Student: The target is the intracellular proteinase inhibitor BsuPI domain-containing protein from a Thermoplasmata archaeon.

Target sequence: MKIISVGEKDMVWHFGERVTLNVTVKSSTLLDNVTITIAGLKNKLNQMKLYKSTVIELAKGTDIISFSYSVPTCSPCNRLDPGVYYVNATISRNGEVLAEGSGTVKLVK

Starting binder: SLDEYLKEDVDDFNFEISEEDKKELREMIKNSYKNEGKLSEEEKREIIEEYGQILAYGLYYNELQKGELTKEEAKKIFIKYAKFIKKEIEEYEQ

Predicted complex (target, then binder):
Amino acid sequence: MKIISVGEKDMVWHFGERVTLNVTVKSSTLLDNVTITIAGLKNKLNQMKLYKSTVIELAKGTDIISFSYSVPTCSPCNRLDPGVYYVNATISRNGEVLAEGSGTVKLVK
Amino acid sequence: SLDEYLKEDVDDFNFEISEEDKKELREMIKNSYKNEGKLSEEEKREIIEEYGQILAYGLYYNELQKGELTKEEAKKIFIKYAKFIKKEIEEYEQ
Repeated sequence: MKIISVGEKDMVWHFGERVTLNVTVKSSTLLDNVTITIAGLKNKLNQMKLYKSTVIELAKGTDIISFSYSVPTCSPCNRLDPGVYYVNATISRNGEVLAEGSGTVKLVK
Repeated sequence: SLDEYLKEDVDDFNFEISEEDKKELREMIKNSYKNEGKLSEEEKREIIEEYGQILAYGLYYNELQKGELTKEEAKKIFIKYAKFIKKEIEEYEQ
């Protein structure tokens, strides 16, 4: 089990925009009851402004899992400045981590 | 499921949504309607789940990793946010 990529190379998101994040995974077998968790856009208070978790089924081979997300506005309440942020993906099953991956995104106005 | 969570009683759980979070959620709902004009039932469910997960699991990510917040407590926080967002959507449409 491997995460091939989290998002695209040189990915840019605008504040307030609805975006799609693609996570490419490769599985050697068919697996059901797999949890994929996306966490990122960590602000200065160590809060993740991106967090999505869902249960999926992974086919043998390469899968692309797509996540829709509304990027927060650039406001003082969010404390999310323009810049480069990590976006992390974790695949787990029955409480065990099977794979981890990371990507970056540039947040602009 | 979200439907089952919305039926669960968490009134005895000691957690209050901050006024800052309430203000942000109201603004997000307002912007969603300005951008879309009208929200389908599926879109409402997606908003509730997306922001509920961020506000319960994203904001307390470090506490969950350290074991200072249990998964059951985070679920109750999620339910409180989900109920609040649902109520605010209903009020916005009135």

Tutor: Every structure and binding outcome we discuss is a computer prediction, with nothing measured.

Student: What happens if the binder's isoleucine 54 goes to glutamine and leucine 59 to isoleucine?

Tutor: Computed binding goes up. The starting design has no reliable docked arrangement, whereas here Gln54 lies against the target's Lys49 and Ile59 against its Gln47, both from the binder's third helix. A polar amide plausibly suits a lysine neighbour, but the swaps arrive together, so neither gets sole credit. This becomes the parent, the best design so far.

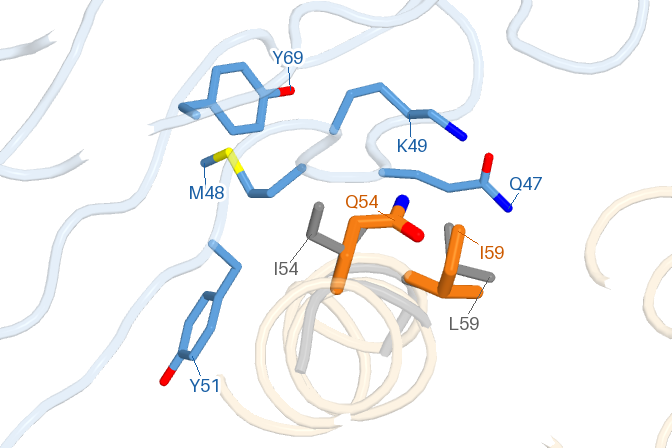
Isoleucine 54 to glutamine and leucine 59 to isoleucine near target Gln47, Met48 and Lys49, with old side chains gray, new ones orange and target residues blue. Throughout, dashed lines are the polar contacts of just the one model drawn; the text counts only contacts that most of the models share.

Student: What about glutamine 54 to aspartate with isoleucine 59 to serine?

Tutor: The pair is predicted to be very harmful. The parent's contacts with target Lys49 and Gln47 give way to an uncertain placement of the whole binder. Both new side chains are smaller and may fall short of those partners.

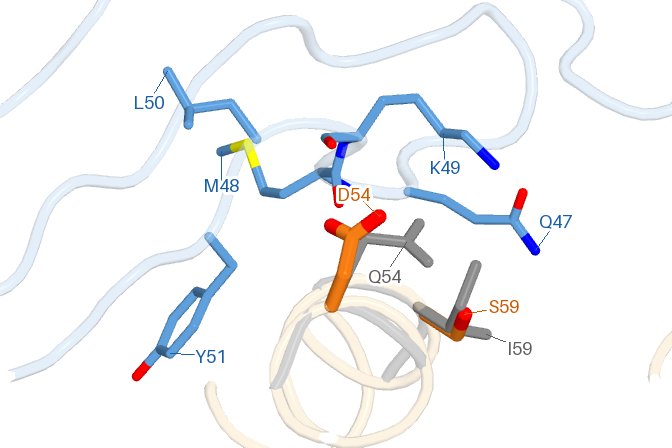
Glutamine 54 to aspartate and isoleucine 59 to serine, overlaid on the parent's pose near target Gln47 and Lys49.

Student: And glutamine 53 to leucine with asparagine 62 to glutamate?

Tutor: Computed binding drops sharply, and no dependable complex emerges. In the parent, Gln53 rests against target Lys52 and Ser53 and hydrogen-bonds to the Ser53 backbone, while Asn62 touches target Asn46. Leucine's side chain cannot make that bond, a possible cause, though the glutamate could also contribute.

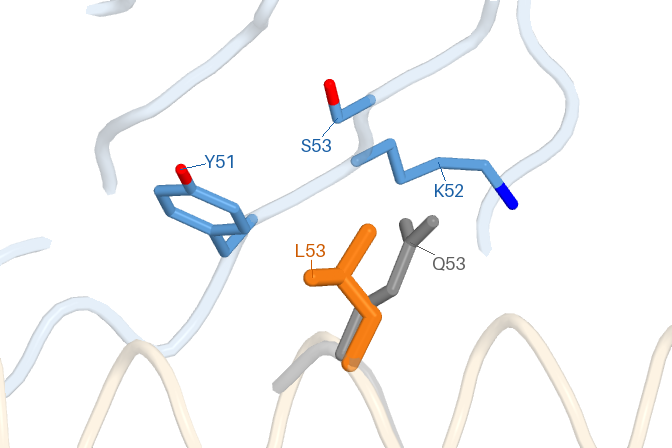
Glutamine 53 to leucine, overlaid on the parent's pose beside target Tyr51, Lys52 and Ser53.

Student: How does glutamate 24 to serine fare?

Tutor: Computed binding goes far down. Glu24, on the binder's second helix, sits against Cys77 in a target loop, and with serine the binder finds no convincing position. That contact alone hardly explains such a loss, but glutamate's length or charge may matter.

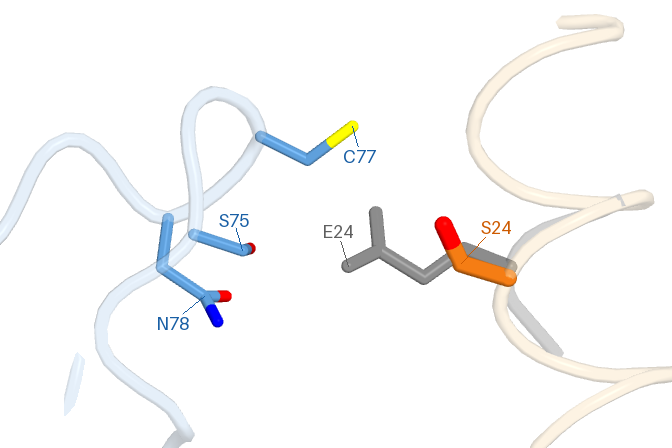
Glutamate 24 to serine, overlaid on the parent's pose near target Ser75, Cys77 and Asn78.

Student: What does isoleucine 59 to asparagine do?

Tutor: It is predicted to be very helpful. Asn59 keeps isoleucine's contact with target Gln47 and adds a hydrogen bond to target Lys49, while the binder's Gln54 gains one to the target's Met48 backbone. A small amide seems well matched to these polar neighbours, since it can both pack and bond. This variant is the new parent.

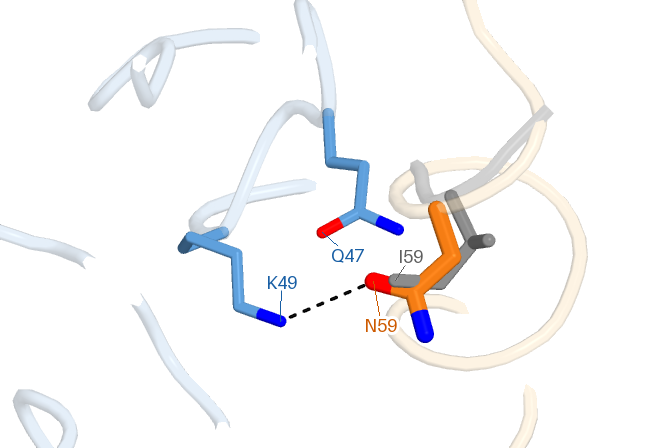
Isoleucine 59 to asparagine, with target Gln47 and Lys49.

Student: What about glutamate 8 to isoleucine?

Tutor: The swap is predicted to be harmless, though it brings no gain. Position 8 is in a binder loop, and neither side chain has a lasting contact with the target. The parent keeps Glu8.

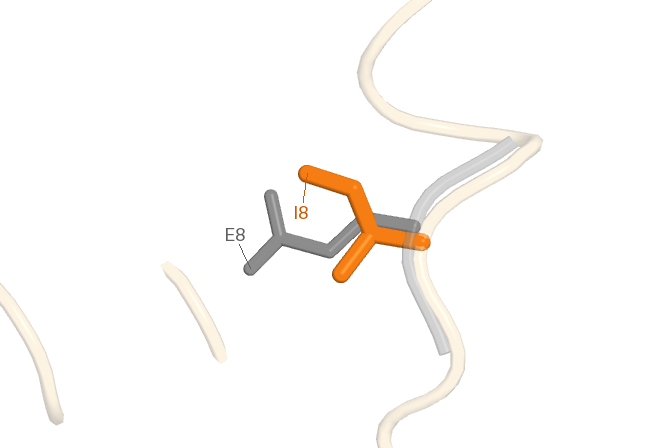
Glutamate 8 to isoleucine, with no target residue near enough to draw.

Student: Suppose asparagine 35 goes to leucine and asparagine 62 to aspartate?

Tutor: Computed binding holds about level. Position 35, on the second helix, makes no consistent target contact with either residue. Asp62 still touches target Asn46 and adds a salt bridge to target Lys42. An attractive charge pair need not pay off, perhaps because water already satisfies exposed charges. Neither swap is kept here.

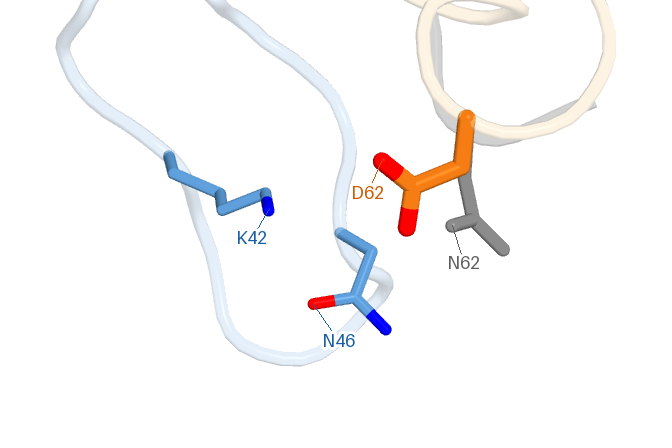
Asparagine 62 to aspartate, with target Lys42 and Asn46.

Student: And asparagine 62 to histidine?

Tutor: Again, computed binding hardly moves. Histidine leans on the target's Asn46 as asparagine does, so this spot appears to accept polar side chains of different shapes. The parent stays as it is.

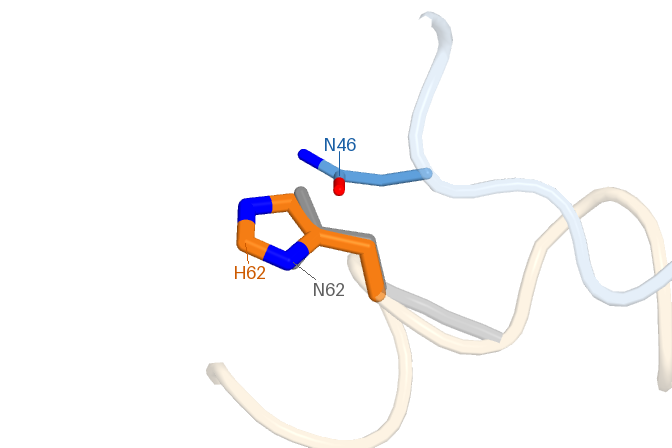
Asparagine 62 to histidine, beside target Asn46.

Student: What comes of glutamine 54 to tryptophan?

Tutor: A large loss in computed binding. Gln54 hydrogen-bonds to the target's Met48 backbone and lies along its Lys49, while the tryptophan variant has no trustworthy docking. The bulky, rigid ring probably cannot fit where a slender amide reaches the backbone.

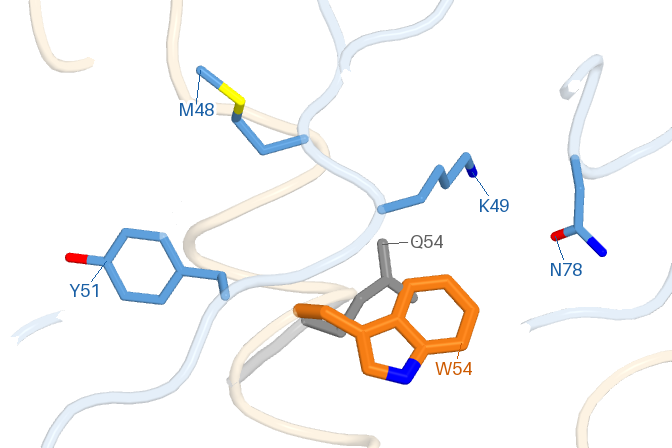
Glutamine 54 to tryptophan, near target Met48, Lys49, Tyr51 and Asn78.

Student: How about glutamate 24 to aspartate, glycine 58 to alanine and tyrosine 61 to phenylalanine together?

Tutor: That combination is predicted to be very harmful, leaving the binder's placement unresolved. In the parent, Glu24 touches target Cys77, Gly58 makes a backbone-to-backbone hydrogen bond with target Met48, and Tyr61 nestles against target Ala39, Met48 and Tyr51. Alanine's methyl might obstruct the close backbone approach, but the shorter acid or the missing hydroxyl could equally be responsible.

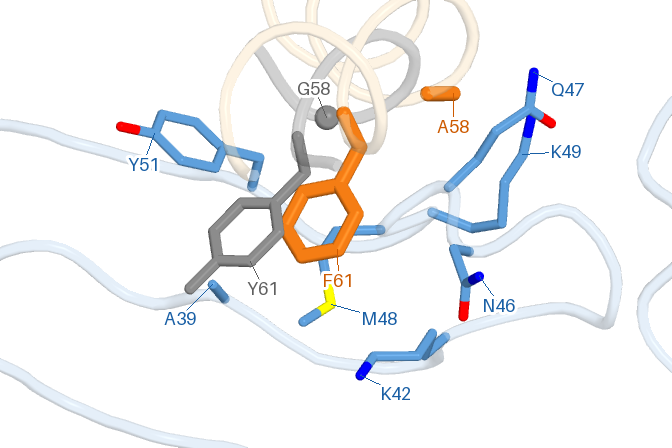
Glycine 58 to alanine and tyrosine 61 to phenylalanine, overlaid on the parent's pose near target Ala39, Met48 and Tyr51.

Student: What if asparagine 59 goes to leucine?

Tutor: Computed binding falls steeply. Asn59 touches target Gln47 and bonds to target Lys49; leucine cannot form that bond, and the complex becomes uncertain, as it is for the starting design with Leu59. Isoleucine does allow docking without the bond, so shape probably matters alongside polarity.

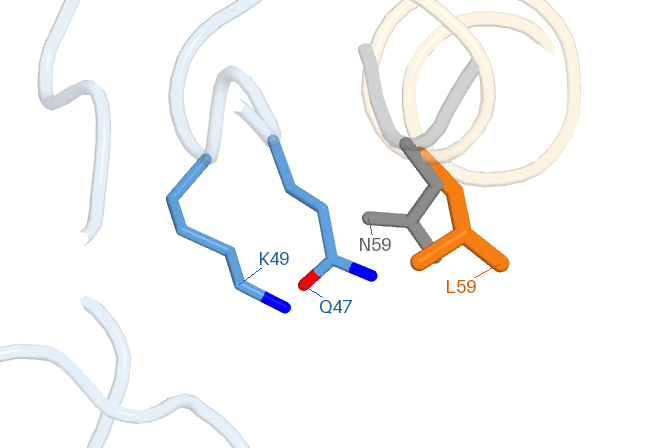
Asparagine 59 to leucine, with target Gln47 and Lys49.

Student: And glutamine 54 to aspartate on its own?

Tutor: It is predicted to be highly harmful, with no settled binding mode. A negative charge might seem ideal beside target Lys49, but aspartate is shorter than glutamine and lacks its hydrogen-bond donor, so it may be unable to engage the target's Met48 backbone. Taken with tryptophan, this suggests a need for both the right size and an amide.

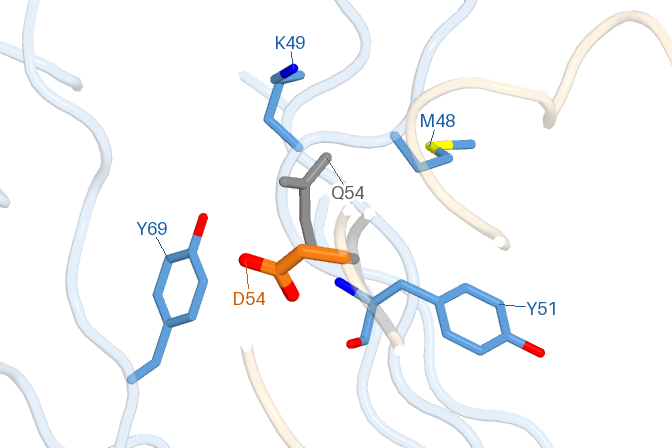
Glutamine 54 to aspartate, overlaid on the parent's pose near target Met48, Lys49 and Tyr51.

Student: What about glutamate 24 to phenylalanine with glutamine 53 to leucine?

Tutor: Computed binding goes down heavily, and the docking is again unreliable. The parent's Glu24 contacts target Cys77, and its Gln53 bonds to the target's Ser53 backbone. Both polar groups are replaced by hydrocarbon, and either change could account for the loss.

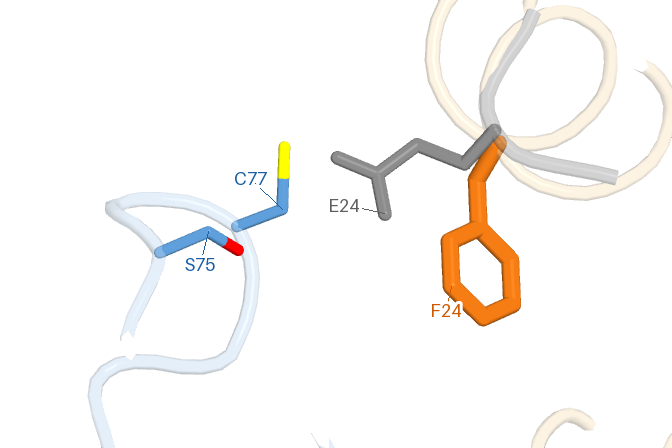
Glutamate 24 to phenylalanine, overlaid on the parent's pose near target Ser75 and Cys77.

Student: How does the binder's tyrosine 51 to arginine turn out?

Tutor: Computed binding is essentially unchanged. This third-helix tyrosine only grazes target Ser70, and arginine finds no regular partner. Two hydrogen bonds also disappear, from binder Glu50 to the target's Ser70 backbone and from binder Asn59 to target Lys49, so neither seems indispensable. The parent keeps tyrosine.

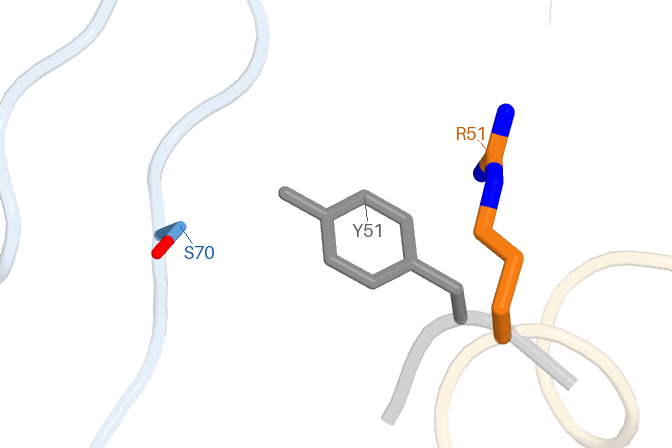
Tyrosine 51 to arginine, near target Ser70.

Student: And glutamate 24 to tyrosine with tyrosine 57 to arginine?

Tutor: These swaps are predicted to be harmful. Where Glu24 touches target Cys77, Tyr24 instead bonds to the target's Ser70 backbone and rests on its Pro72. Arg57 lies against target Tyr51, as Tyr57 does. But the binder shifts, and its Glu50, Gln53 and Gln54 lose their hydrogen bonds to the backbone of target Ser70, Ser53 and Met48, respectively. The new contacts apparently fail to compensate, and either swap could be driving the shift.

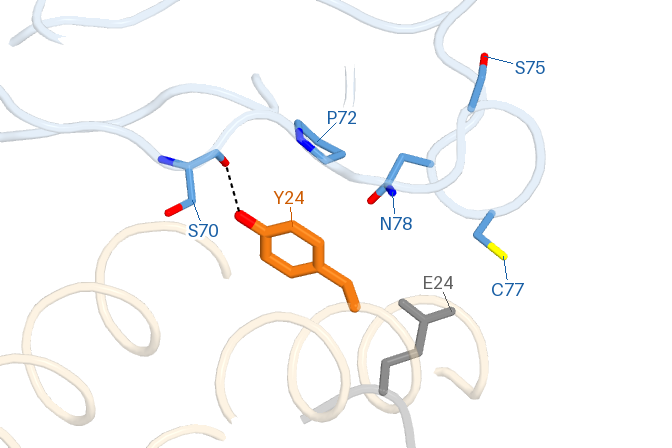
Glutamate 24 to tyrosine, with target Ser70, Pro72 and Cys77.

Student: What does glutamine 53 to isoleucine do?

Tutor: Computed binding plunges, and no clear arrangement remains. Isoleucine has no polar group to replace glutamine's hydrogen bond to the target's Ser53 backbone. This single swap supports the idea that the target strand needs a polar partner here, which also fits both variants carrying Leu53.

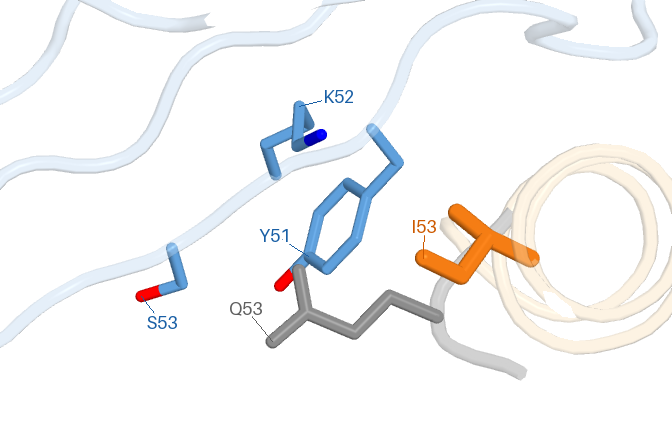
Glutamine 53 to isoleucine, overlaid on the parent's pose beside target Tyr51, Lys52 and Ser53.

Student: What about asparagine 35 to leucine, leucine 55 to phenylalanine and asparagine 62 to aspartate?

Tutor: Computed binding goes up, making this the new parent. Leu35 now brushes target Gly16 and Arg18, and position 62 trades its contact with target Asn46 for a salt bridge to Lys42. Elsewhere, binder Glu24 gains a salt bridge to target Lys49 and a contact with Asn78, and binder Asn31 bonds to the target's Gly16 backbone.

Leu35 and Asp62 without Phe55 make no real difference, so the phenylalanine tips the balance in this combination. Yet neither leucine nor phenylalanine at 55 holds a target contact. It may act indirectly, by adjusting how the binder's helices sit together.

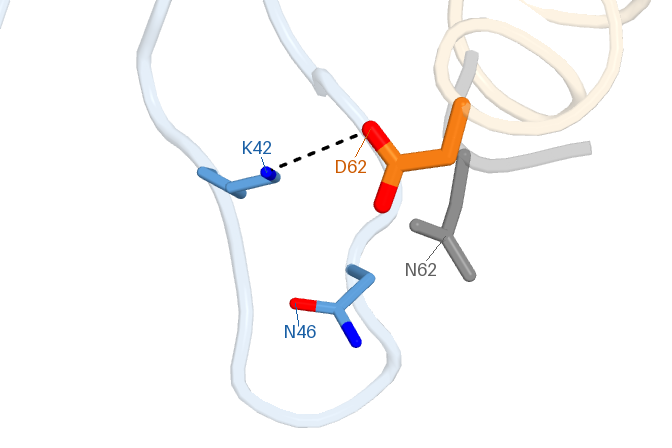
Asparagine 62 to aspartate, shown with target Lys42 and Asn46.

Student: Which design is best overall?

Tutor: That one, with a confidently modelled interface and predicted binding far above the start. It carries Leu35, Gln54, Phe55, Asn59 and Asp62.

Final binder: SLDEYLKEDVDDFNFEISEEDKKELREMIKNSYKLEGKLSEEEKREIIEEYGQQFAYGNYYDELQKGELTKEEAKKIFIKYAKFIKKEIEEYEQ

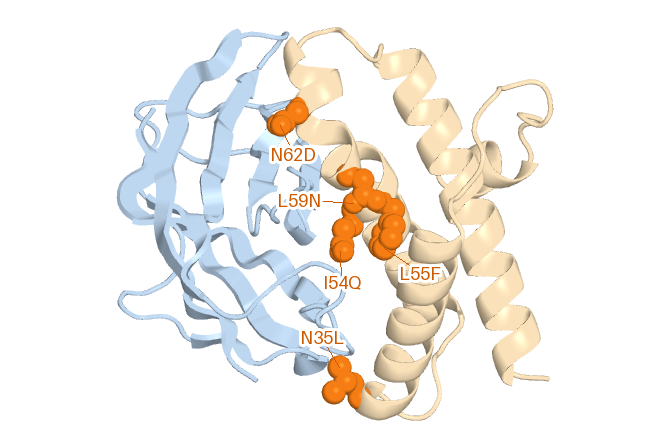
The whole final complex, with the target pale blue, the binder pale orange and side chains that differ from the start as orange spheres.

Student: So what does this target want from a binder?

Tutor: The predictions favor a helix that meets the target's backbone with polar side chains. The clearest preferences are glutamine at binder position 53, bonding to target Ser53; glutamine at 54, which in the final design bonds to the target's Lys49 backbone; and asparagine at 59, against target Gln47. Binder Gly58 approaches the target's Met48 backbone, Tyr57 covers target Tyr51, and Tyr61 covers target Ala39, Met48 and Tyr51, though these three are never changed alone.

Around them, the modelled interface pairs binder acids with the target's positive charges: Asp21 with Arg79, Glu24 with Lys49 and Arg79, Glu50 with Arg18 and Lys52, and Asp62 with Lys42. Binder Asn31 adds a bond to the target's Gly16 backbone, and Phe55 is favored alongside Leu35 and Asp62. Binder positions 8, 51 and 62 tolerate some change.

The predictions argue against hydrophobic side chains at 53, tryptophan or aspartate at 54, leucine at 59 and giving up glutamate at 24. They also caution against adding a contact at the cost of the hydrogen bonds to the target's backbone.